Researcher: The site on this PAS domain-containing protein from Streptomycetaceae mixes exposed leucines and valine with aspartates and arginines. How does an 81-residue minibinder cover the greasy surface while accommodating both kinds of charge?

Target: MSHPSPAAPEAAPPVPTGVGAAEWDLLTDSVRWSPEAYRLLGRDPLLGPLTLDQLPARLPEQDRPALRRLMTDVLVHGRARTGTVRILRPGGAPSTLRCAGRPVLDEDGRITALRLLLRAG

Starting binder: MVKRYEELDKAKTREEVAEALRRFSGESGNPAALKALVRIVLWVDNEEPIEEFLRKTKGPVSFEDLPEEIQEALIKYFLER

Folding the sequences together gives this model.
């Protein structure tokens, strides 16, 4: 009885099925999307993630102001906000996503990254 | 603790918006967030000065360091939203 299983590295708790995560680091300008975010946003992972200024092109023009307000509100007030947007998809009807934006904060309460969670709505 | 930026929400004149943006991007505010505001607020196709500025500038910026056309576009956005 001398073979305790090595502790597998504890996987981070999985993001719920169907939830994508996107994060824009404000200090480094780096962008990281989870695999589900690429699927929900209809973007080939080989192309890499979109910057904040590129993201609205994935939405019908009518939905862009709402996403802009959500993200601006998160950046200015540092609070979680939710909303719904449609995503343009090649060759298909637009799909609806529920979005939850929230800040990533440093110890002084300043926002260091903007994080967006996405799921089909 | 979250920094509060109520001045920007309450600003009603160009001068008030400019001052609020200045404070938002300064030491007492959140200098890292201003470029993100530019990216979100001023998404435009083929705006060379905005694209060049974003490409060349690393890290936080202050409102005063933005090109004048970007400053004016931000002020307009917060006056009209």
């Amino acid at each position: 009885m001398s073979h305790p299983s090595p502790a597998a590295p504890e996987a981070a708790p999985p993001v719920p099925t169907g939830v994508g995560a996107a994060e824009w680091d404000l200090l480094t300008d780096s962008v990281r999307w989870s695999p589900e975010a690429y699927r929900l946003l209809g973007r080939d992972p080989l192309l890499g993630p979109l910057t904040l200024d590129q993201l609205p092109a994935r939405l019908p023009e009518q939905d862009r102001p709402a996403l802009r307000r959500l993200m601006t509100d998160v950046l200015v007030h540092g609070r979680a906000r939710t909303g719904t947007v449609r995503i343009l998809r090649p060759g298909g009807a637009p799909s609806t996503l529920r979005c939850a934006g929230r800040p990533v904060l440093d110890e002084d309460g300043r926002i260091t990254a903007l994080r967006l969670l996405l799921r089909a709505g | 603790m979250v920094k509060r930026y109520e001045e920007l929400d309450k600003a009603k004149t160009r001068e008030e918006v400019a001052e609020a943006l200045r404070r938002f991007s300064g030491e007492s505010g959140n200098p890292a967030a201003l470029k993100a505001l530019v990216r979100i607020v001023l998404w435009v196709d083929n705006e060379e000065p905005i694209e060049e500025f974003l490409r060349k500038t690393k890290g936080p910026v202050s409102f005063e360091d933005l090109p004048e056309e970007i400053q004016e576009a931000l002020i307009k956005y917060f006056l009209e939203r």

Modeller: Every structure and binding effect here is computed, with no experiment behind it. Each mutant is made from the reference, the best design so far, and compared with it.

Researcher: Take G29D, R39Y and R81S. The G29 backbone hydrogen-bonds to target R110, R39 in helix 3 lies against target L52 and pairs with D53, and R81 has no lasting partner. What happens to binding?

Modeller: Predicted binding is about unchanged, so the start remains the reference. Binder D29 forms a salt bridge with target R110, Y39 rests on target L26, L52, D53 and M71, and the pose shifts. These gains may offset the lost charge pair.

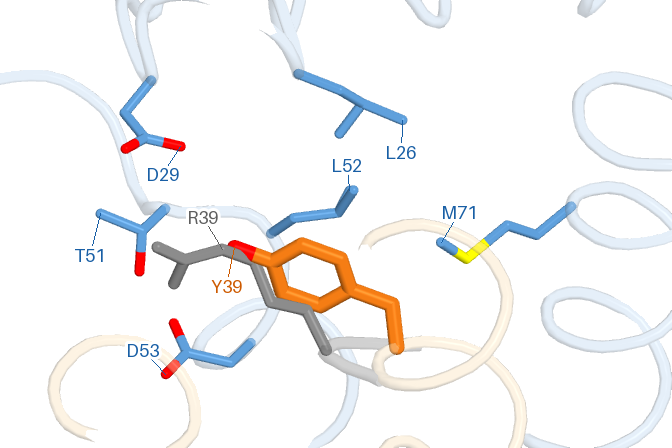
R39Y beside target L26, L52, D53 and M71, with the old side chain gray, the new one orange and target residues blue. These views use one predicted model apiece and draw its polar contacts as dashes; the discussion ignores those that don't recur across predictions.

Researcher: Next come A32D, R39Q, G59N and F78S. Besides the R39 contacts, A32 touches target L26 and L27, G59 grazes target L27 and D29, and F78 meets target T72. Would you agree that this is a better binder?

Modeller: I disagree; it is predicted to bind far worse, with no reliable placement on the target. Putting a carboxylate beside two leucines and removing an aromatic ring could both hurt, but neither change is isolated.

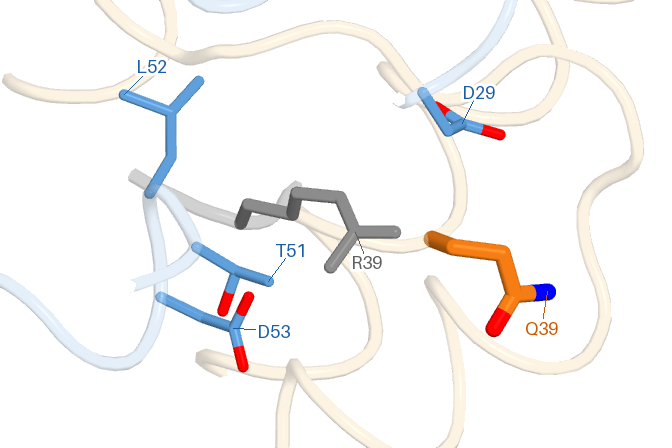
R39Q, overlaid on the earlier pose, near target D29, L52 and D53.

Researcher: Is the V2I, K3R, K58S mutant tighter or looser? All three lie in loops. V2 skims the target around G78, K3 bonds backbone to backbone with target G109 beside the like-charged R110, and K58 grazes target D29.

Modeller: Neither; computed affinity roughly matches the reference, which stays. I2 settles against target G78, while R3 and S58 hold no steady contact. Relief of repulsion may balance the lost hydrogen bond.

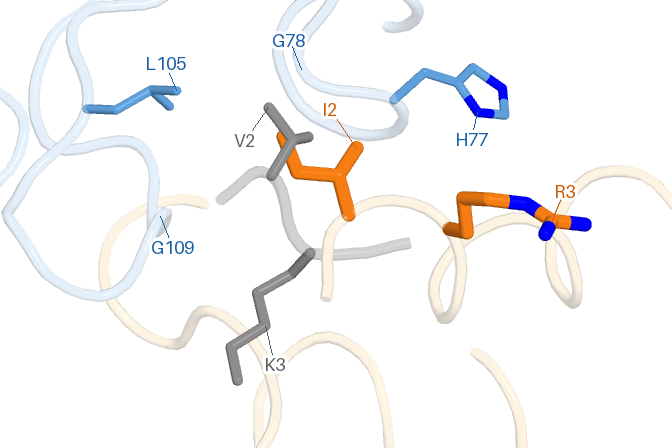
K3R and V2I near target H77, G78 and G109, with the old binder overlaid on the new pose.

Researcher: Would L8V, A33T, I40P and R81K impair recognition? L8 touches target V76, A33 brushes target L26 and L75, and R81 is free. I40 contacts target L52, R68 and M71.

Modeller: Yes, predicted recognition is greatly impaired. T33 gains a hydrogen bond to the target's L75 backbone, but P40 retains packing only with target M71, and V8 hardly reaches the target. Proline may also distort helix 3, since it lacks the amide hydrogen a helix uses.

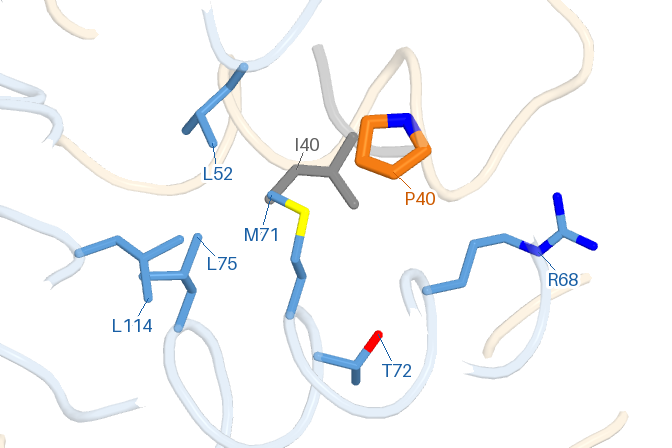
I40P among target L52, R68, M71 and L75.

Researcher: True or false: Y5F, V41A and L66V would outperform the reference. Y5 in helix 1 leans on target V76, V41 lightly touches target R68 and T72, and L66 has no regular contact.

Modeller: False, they are expected to roughly tie, and the reference is kept. F5 still covers target V76, while A41 and V66 have no steady partners. The tyrosine hydroxyl appears dispensable here.

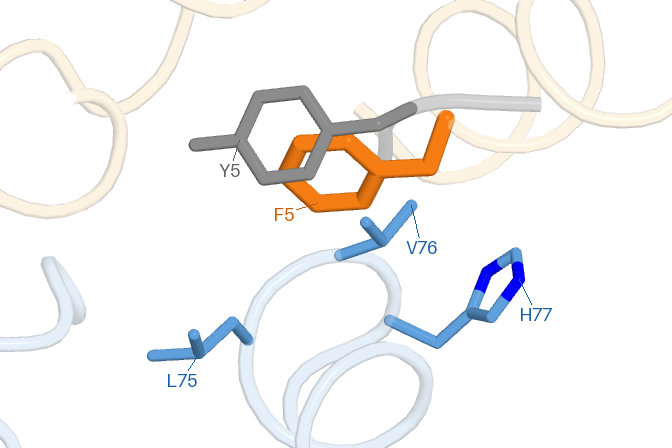
Y5F beside target L75, V76 and H77.

Researcher: What follows from K3T, A36S, L37F and R39K? K3 bonds to target G109. Along helix 3, A36 meets target L75, L37 meets target T72 and L75, and R39 pairs with target D53.

Modeller: Modelled binding becomes much weaker, and no dependable pose emerges. A hydroxyl and a bulky ring may fit poorly around target L75, though the other substitutions could contribute.

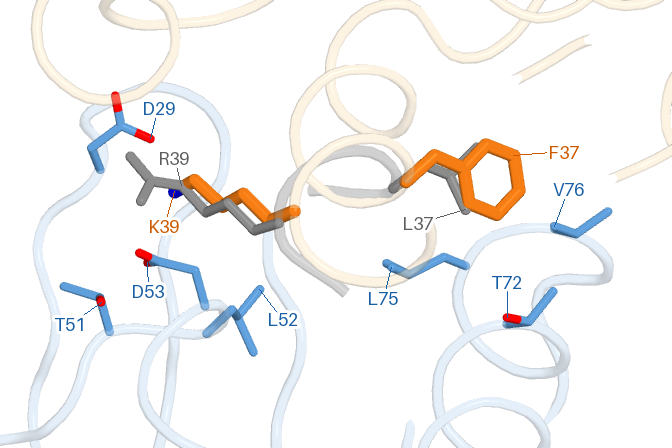
L37F and R39K with target D53, T72, L75 and V76.

Researcher: Suppose I claim that F24M, F78W and R81M make a better binder. F24 skims target L75 and V76, F78 in helix 5 sits on target T72, and R81 is unengaged.

Modeller: I disagree; the prediction is worse binding. W78 reaches target V76 as well as T72, and M81 grazes target R69, but M24 loses touch. Binder I40 loses its hydrogen bond to target R68, and binder Y77 its packing there. The larger ring may displace its neighbours.

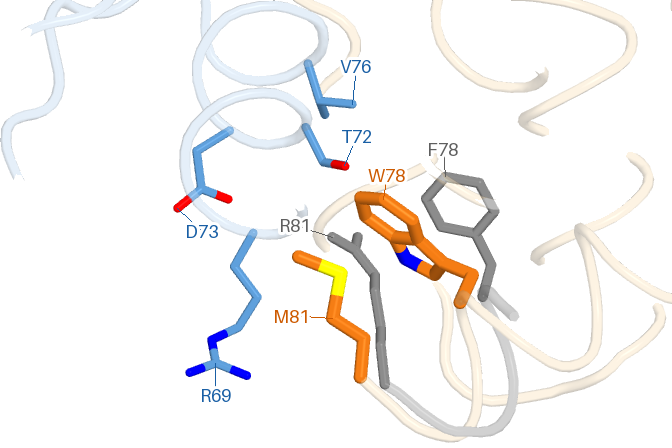
F78W and R81M near target R69, T72 and V76.

Researcher: Is the N30L, L54R mutant tighter or looser? Loop residue N30 hydrogen-bonds to the backbone of target I111, and L54 in helix 4 just reaches target D53.

Modeller: Far looser, by prediction. L30 lies against target R110, but its side chain cannot hydrogen-bond. R54 pairs with target D53 while binder R39 loses that pairing, so the mutant seemingly swaps one salt bridge for another and sacrifices a loop anchor.

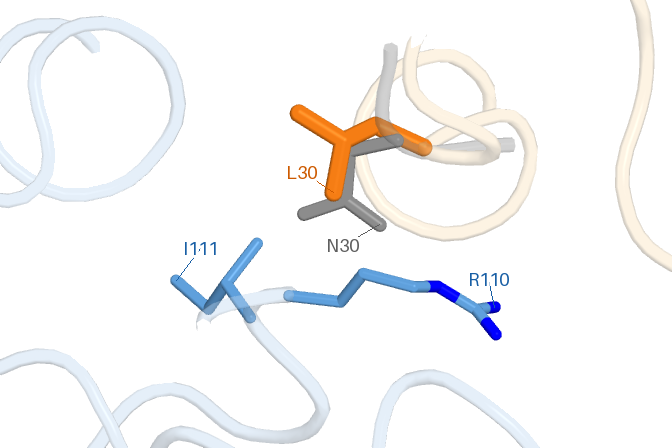
N30L beside target R110 and I111.

Researcher: Is it true that R4K, I40V and W43K would impair recognition? R4 has no stable contact, I40 touches target L52, R68 and M71, and W43 covers target P56, A57 and R64.

Modeller: Not true; predicted recognition improves, and this becomes the reference. V40 keeps the isoleucine's contacts, K43 only grazes target R68, and K4 stays free. Binder A36 gains target L26, and the binder's G59 backbone bonds to target D29. Less bulk may let helix 3 seat better, but no single substitution can take the credit.

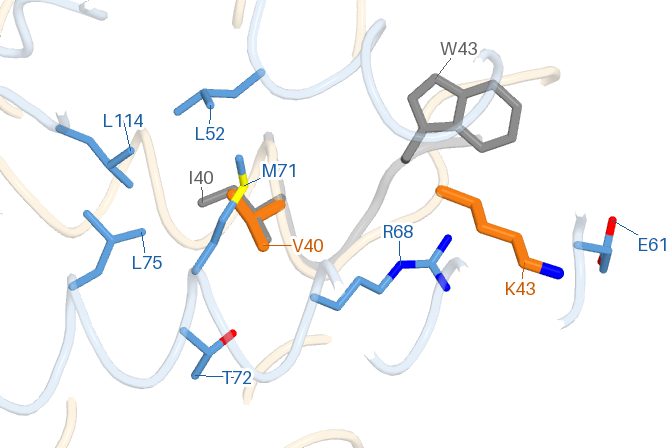
I40V and W43K near target L52, R68 and M71.

Researcher: True or false: S28G with N46H would outperform this reference. Both are in loops, where S28 brushes target R110 and N46 has no steady partner.

Modeller: True, it is expected to bind better, and both carry forward. Neither position gains a contact. Elsewhere, binder A33, V41 and K43 engage target L75, R68 and D53 respectively, while binder L8 and V40 lose contacts. The effect may be indirect, through the loops flanking helix 3.

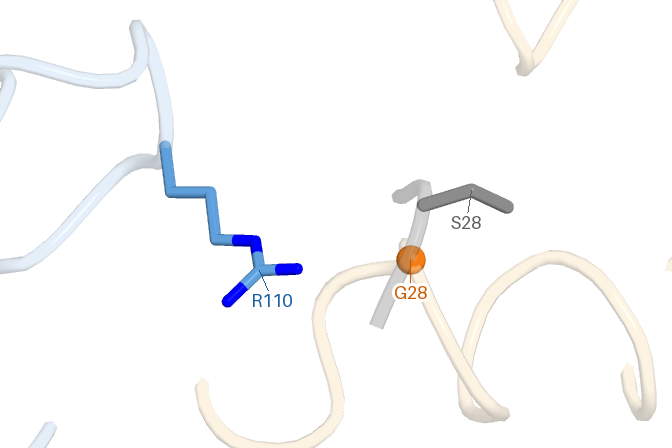
S28G beside target R110.

Researcher: What do R14P, N30D, P49A and S62T do to binding? Only N30 has a steady contact, its bond to the backbone of target I111.

Modeller: Computed binding becomes stronger, making this the reference. D30 keeps that bond and nestles against target R110 and I111. A carboxylate plausibly suits a backbone amide near an arginine. The other three still make no lasting contact, but could matter through the fold.

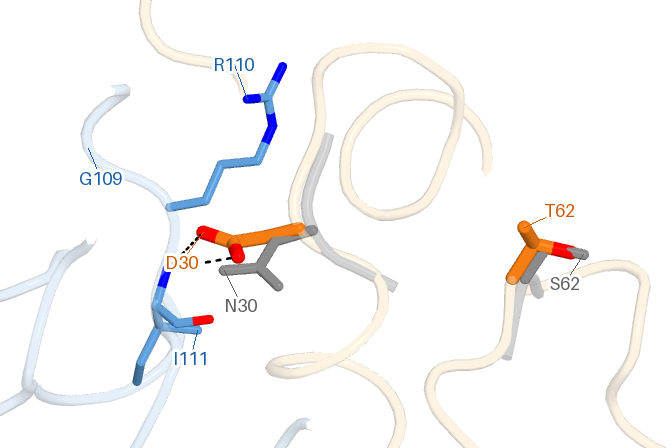
N30D and S62T with target G109, R110 and I111.

Researcher: Agree or disagree: F24Y with K43L binds better. F24 now rests on target V76, and K43 forms a salt bridge with target D53.

Modeller: Disagree; it is predicted to bind worse. Y24 adds a hydrogen bond to the target's L75 backbone, but L43 touches target D53 without a complementary charge, and binder G29 loses its bond to target R110. Those losses probably outweigh the gain.

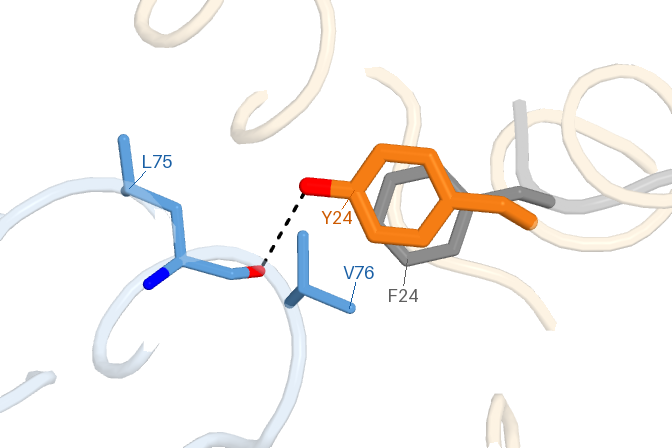
F24Y beside target L75 and V76.

Researcher: Tighter or looser with D9H, L37G and V44F? D9 hydrogen-bonds to target H77, L37 spans target T72, L75 and V76, and V44 meets target P56.

Modeller: Much looser in the prediction, with no trustworthy pose. Glycine removes a central nonpolar side chain and tends to destabilize helices, making it a likely cause, although the other two substitutions also alter contact residues.

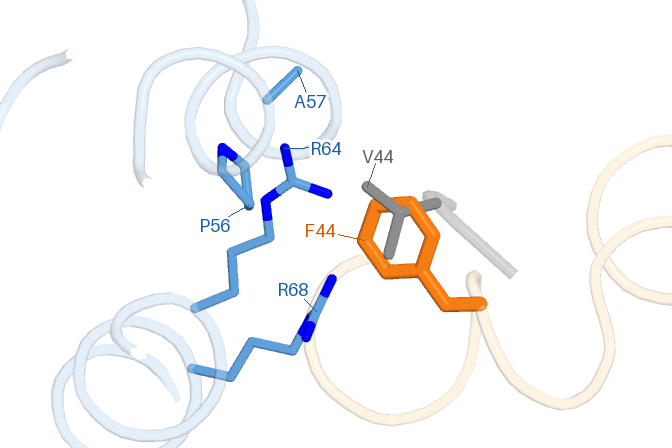
V44F near target P56, A57, R64 and R68.

Researcher: Would A36R with R39K impair recognition? A36 sits against target L26 and L75, and R39 now pairs with both target D29 and D53.

Modeller: Yes, modelled recognition suffers severely, and the binder finds no convincing position. Arginine is probably too large and polar for the space by those leucines. Lysine may also bridge the aspartates less well, but its effect alone is unknown.

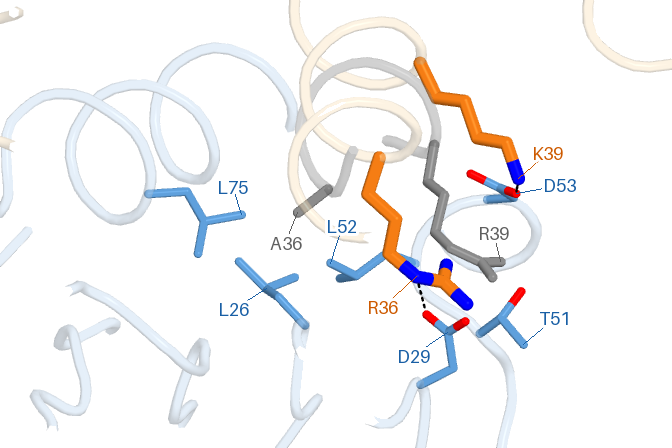
A36R and R39K among target L26, D29, D53 and L75.

Researcher: True or false: E7A, V44P and H46F would beat the reference. V44 in helix 3 touches target P56, while E7 and H46 lack steady partners.

Modeller: False, the mutant is expected to underperform. P44 leaves target P56 and only skims R68, while A7 and F46 remain unengaged. Binder Y77 loses its hydrogen bonds to target R68 and T72. Proline may disturb the end of the helix and the packing nearby.

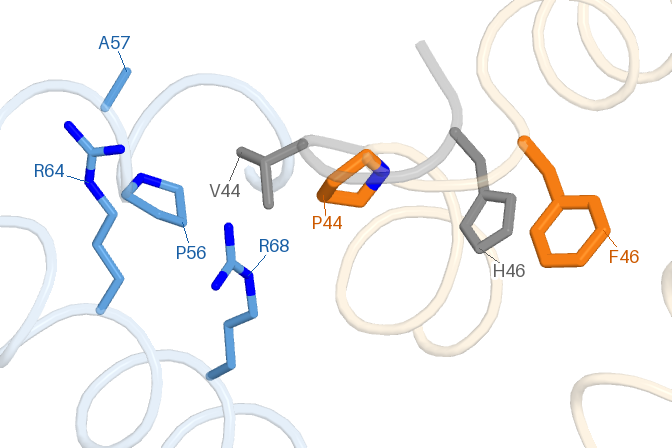
V44P and H46F near target P56, R64 and R68.

Researcher: What is the consequence of G29E with D30N? The G29 backbone bonds to target R110, and D30 lies against target R110 and I111, bonding to the latter's backbone.

Modeller: Predicted binding becomes weaker. Both hydrogen bonds survive, but N30 loses the aspartate's packing, and binder Y5 leaves target V76. This supports a preference for aspartate at position 30, though G29E may share responsibility.

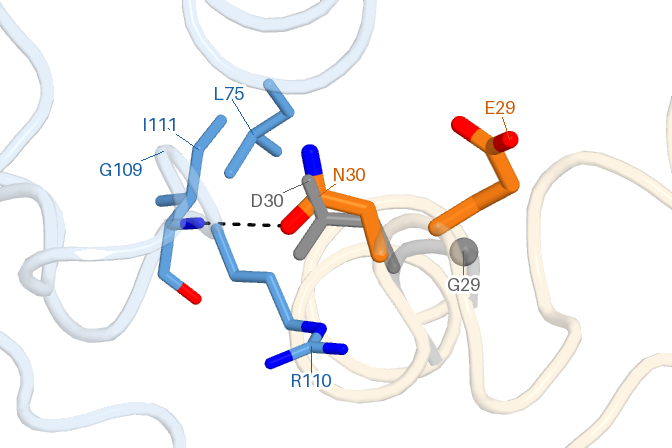
D30N and G29E near target G109, R110 and I111.

Researcher: Which design comes out best overall?

Modeller: The one carrying R4K, R14P, S28G, N30D, I40V, W43K, N46H, P49A and S62T. It is predicted to bind far better than the start, with a confidently modelled interface.

Final binder: MVKKYEELDKAKTPEEVAEALRRFSGEGGDPAALKALVRVVLKVDHEEAIEEFLRKTKGPVTFEDLPEEIQEALIKYFLER

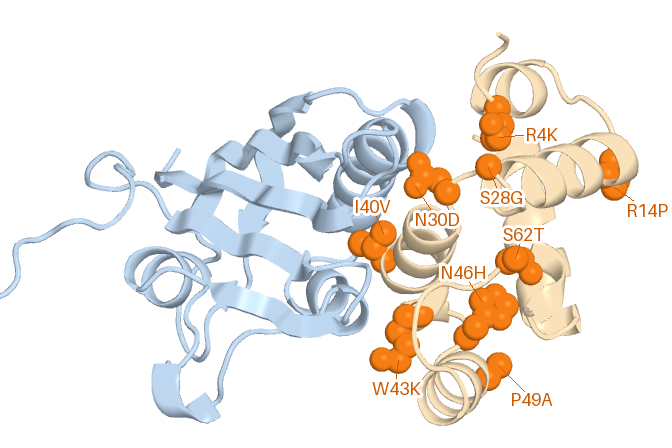
The final complex, with the target pale blue, the binder pale orange and side chains that differ from the start as orange spheres.

Researcher: What does this target want from a binder?

Modeller: The predictions favor a compact nonpolar face on helix 3: alanines at 32 and 36 against target L26 and L75, leucine at 37 across target T72, L75 and V76, and valines at 40 and 44 near target P56. Alongside, they favor positive residues, with binder R39 and K43 facing the target's aspartates, and an aspartate at loop position 30 by target R110 and I111. Binder Y5, L8, F24 and F78 surround target V76, while binder D9 and Y77 hydrogen-bond to target H77 and T72 respectively.

They disfavor mutants with charge at 32 or 36, proline or glycine in helix 3, or leucine at 30 or 43, and an added contact need not repay those it displaces. Because the substitutions come in groups, each preference remains an inference.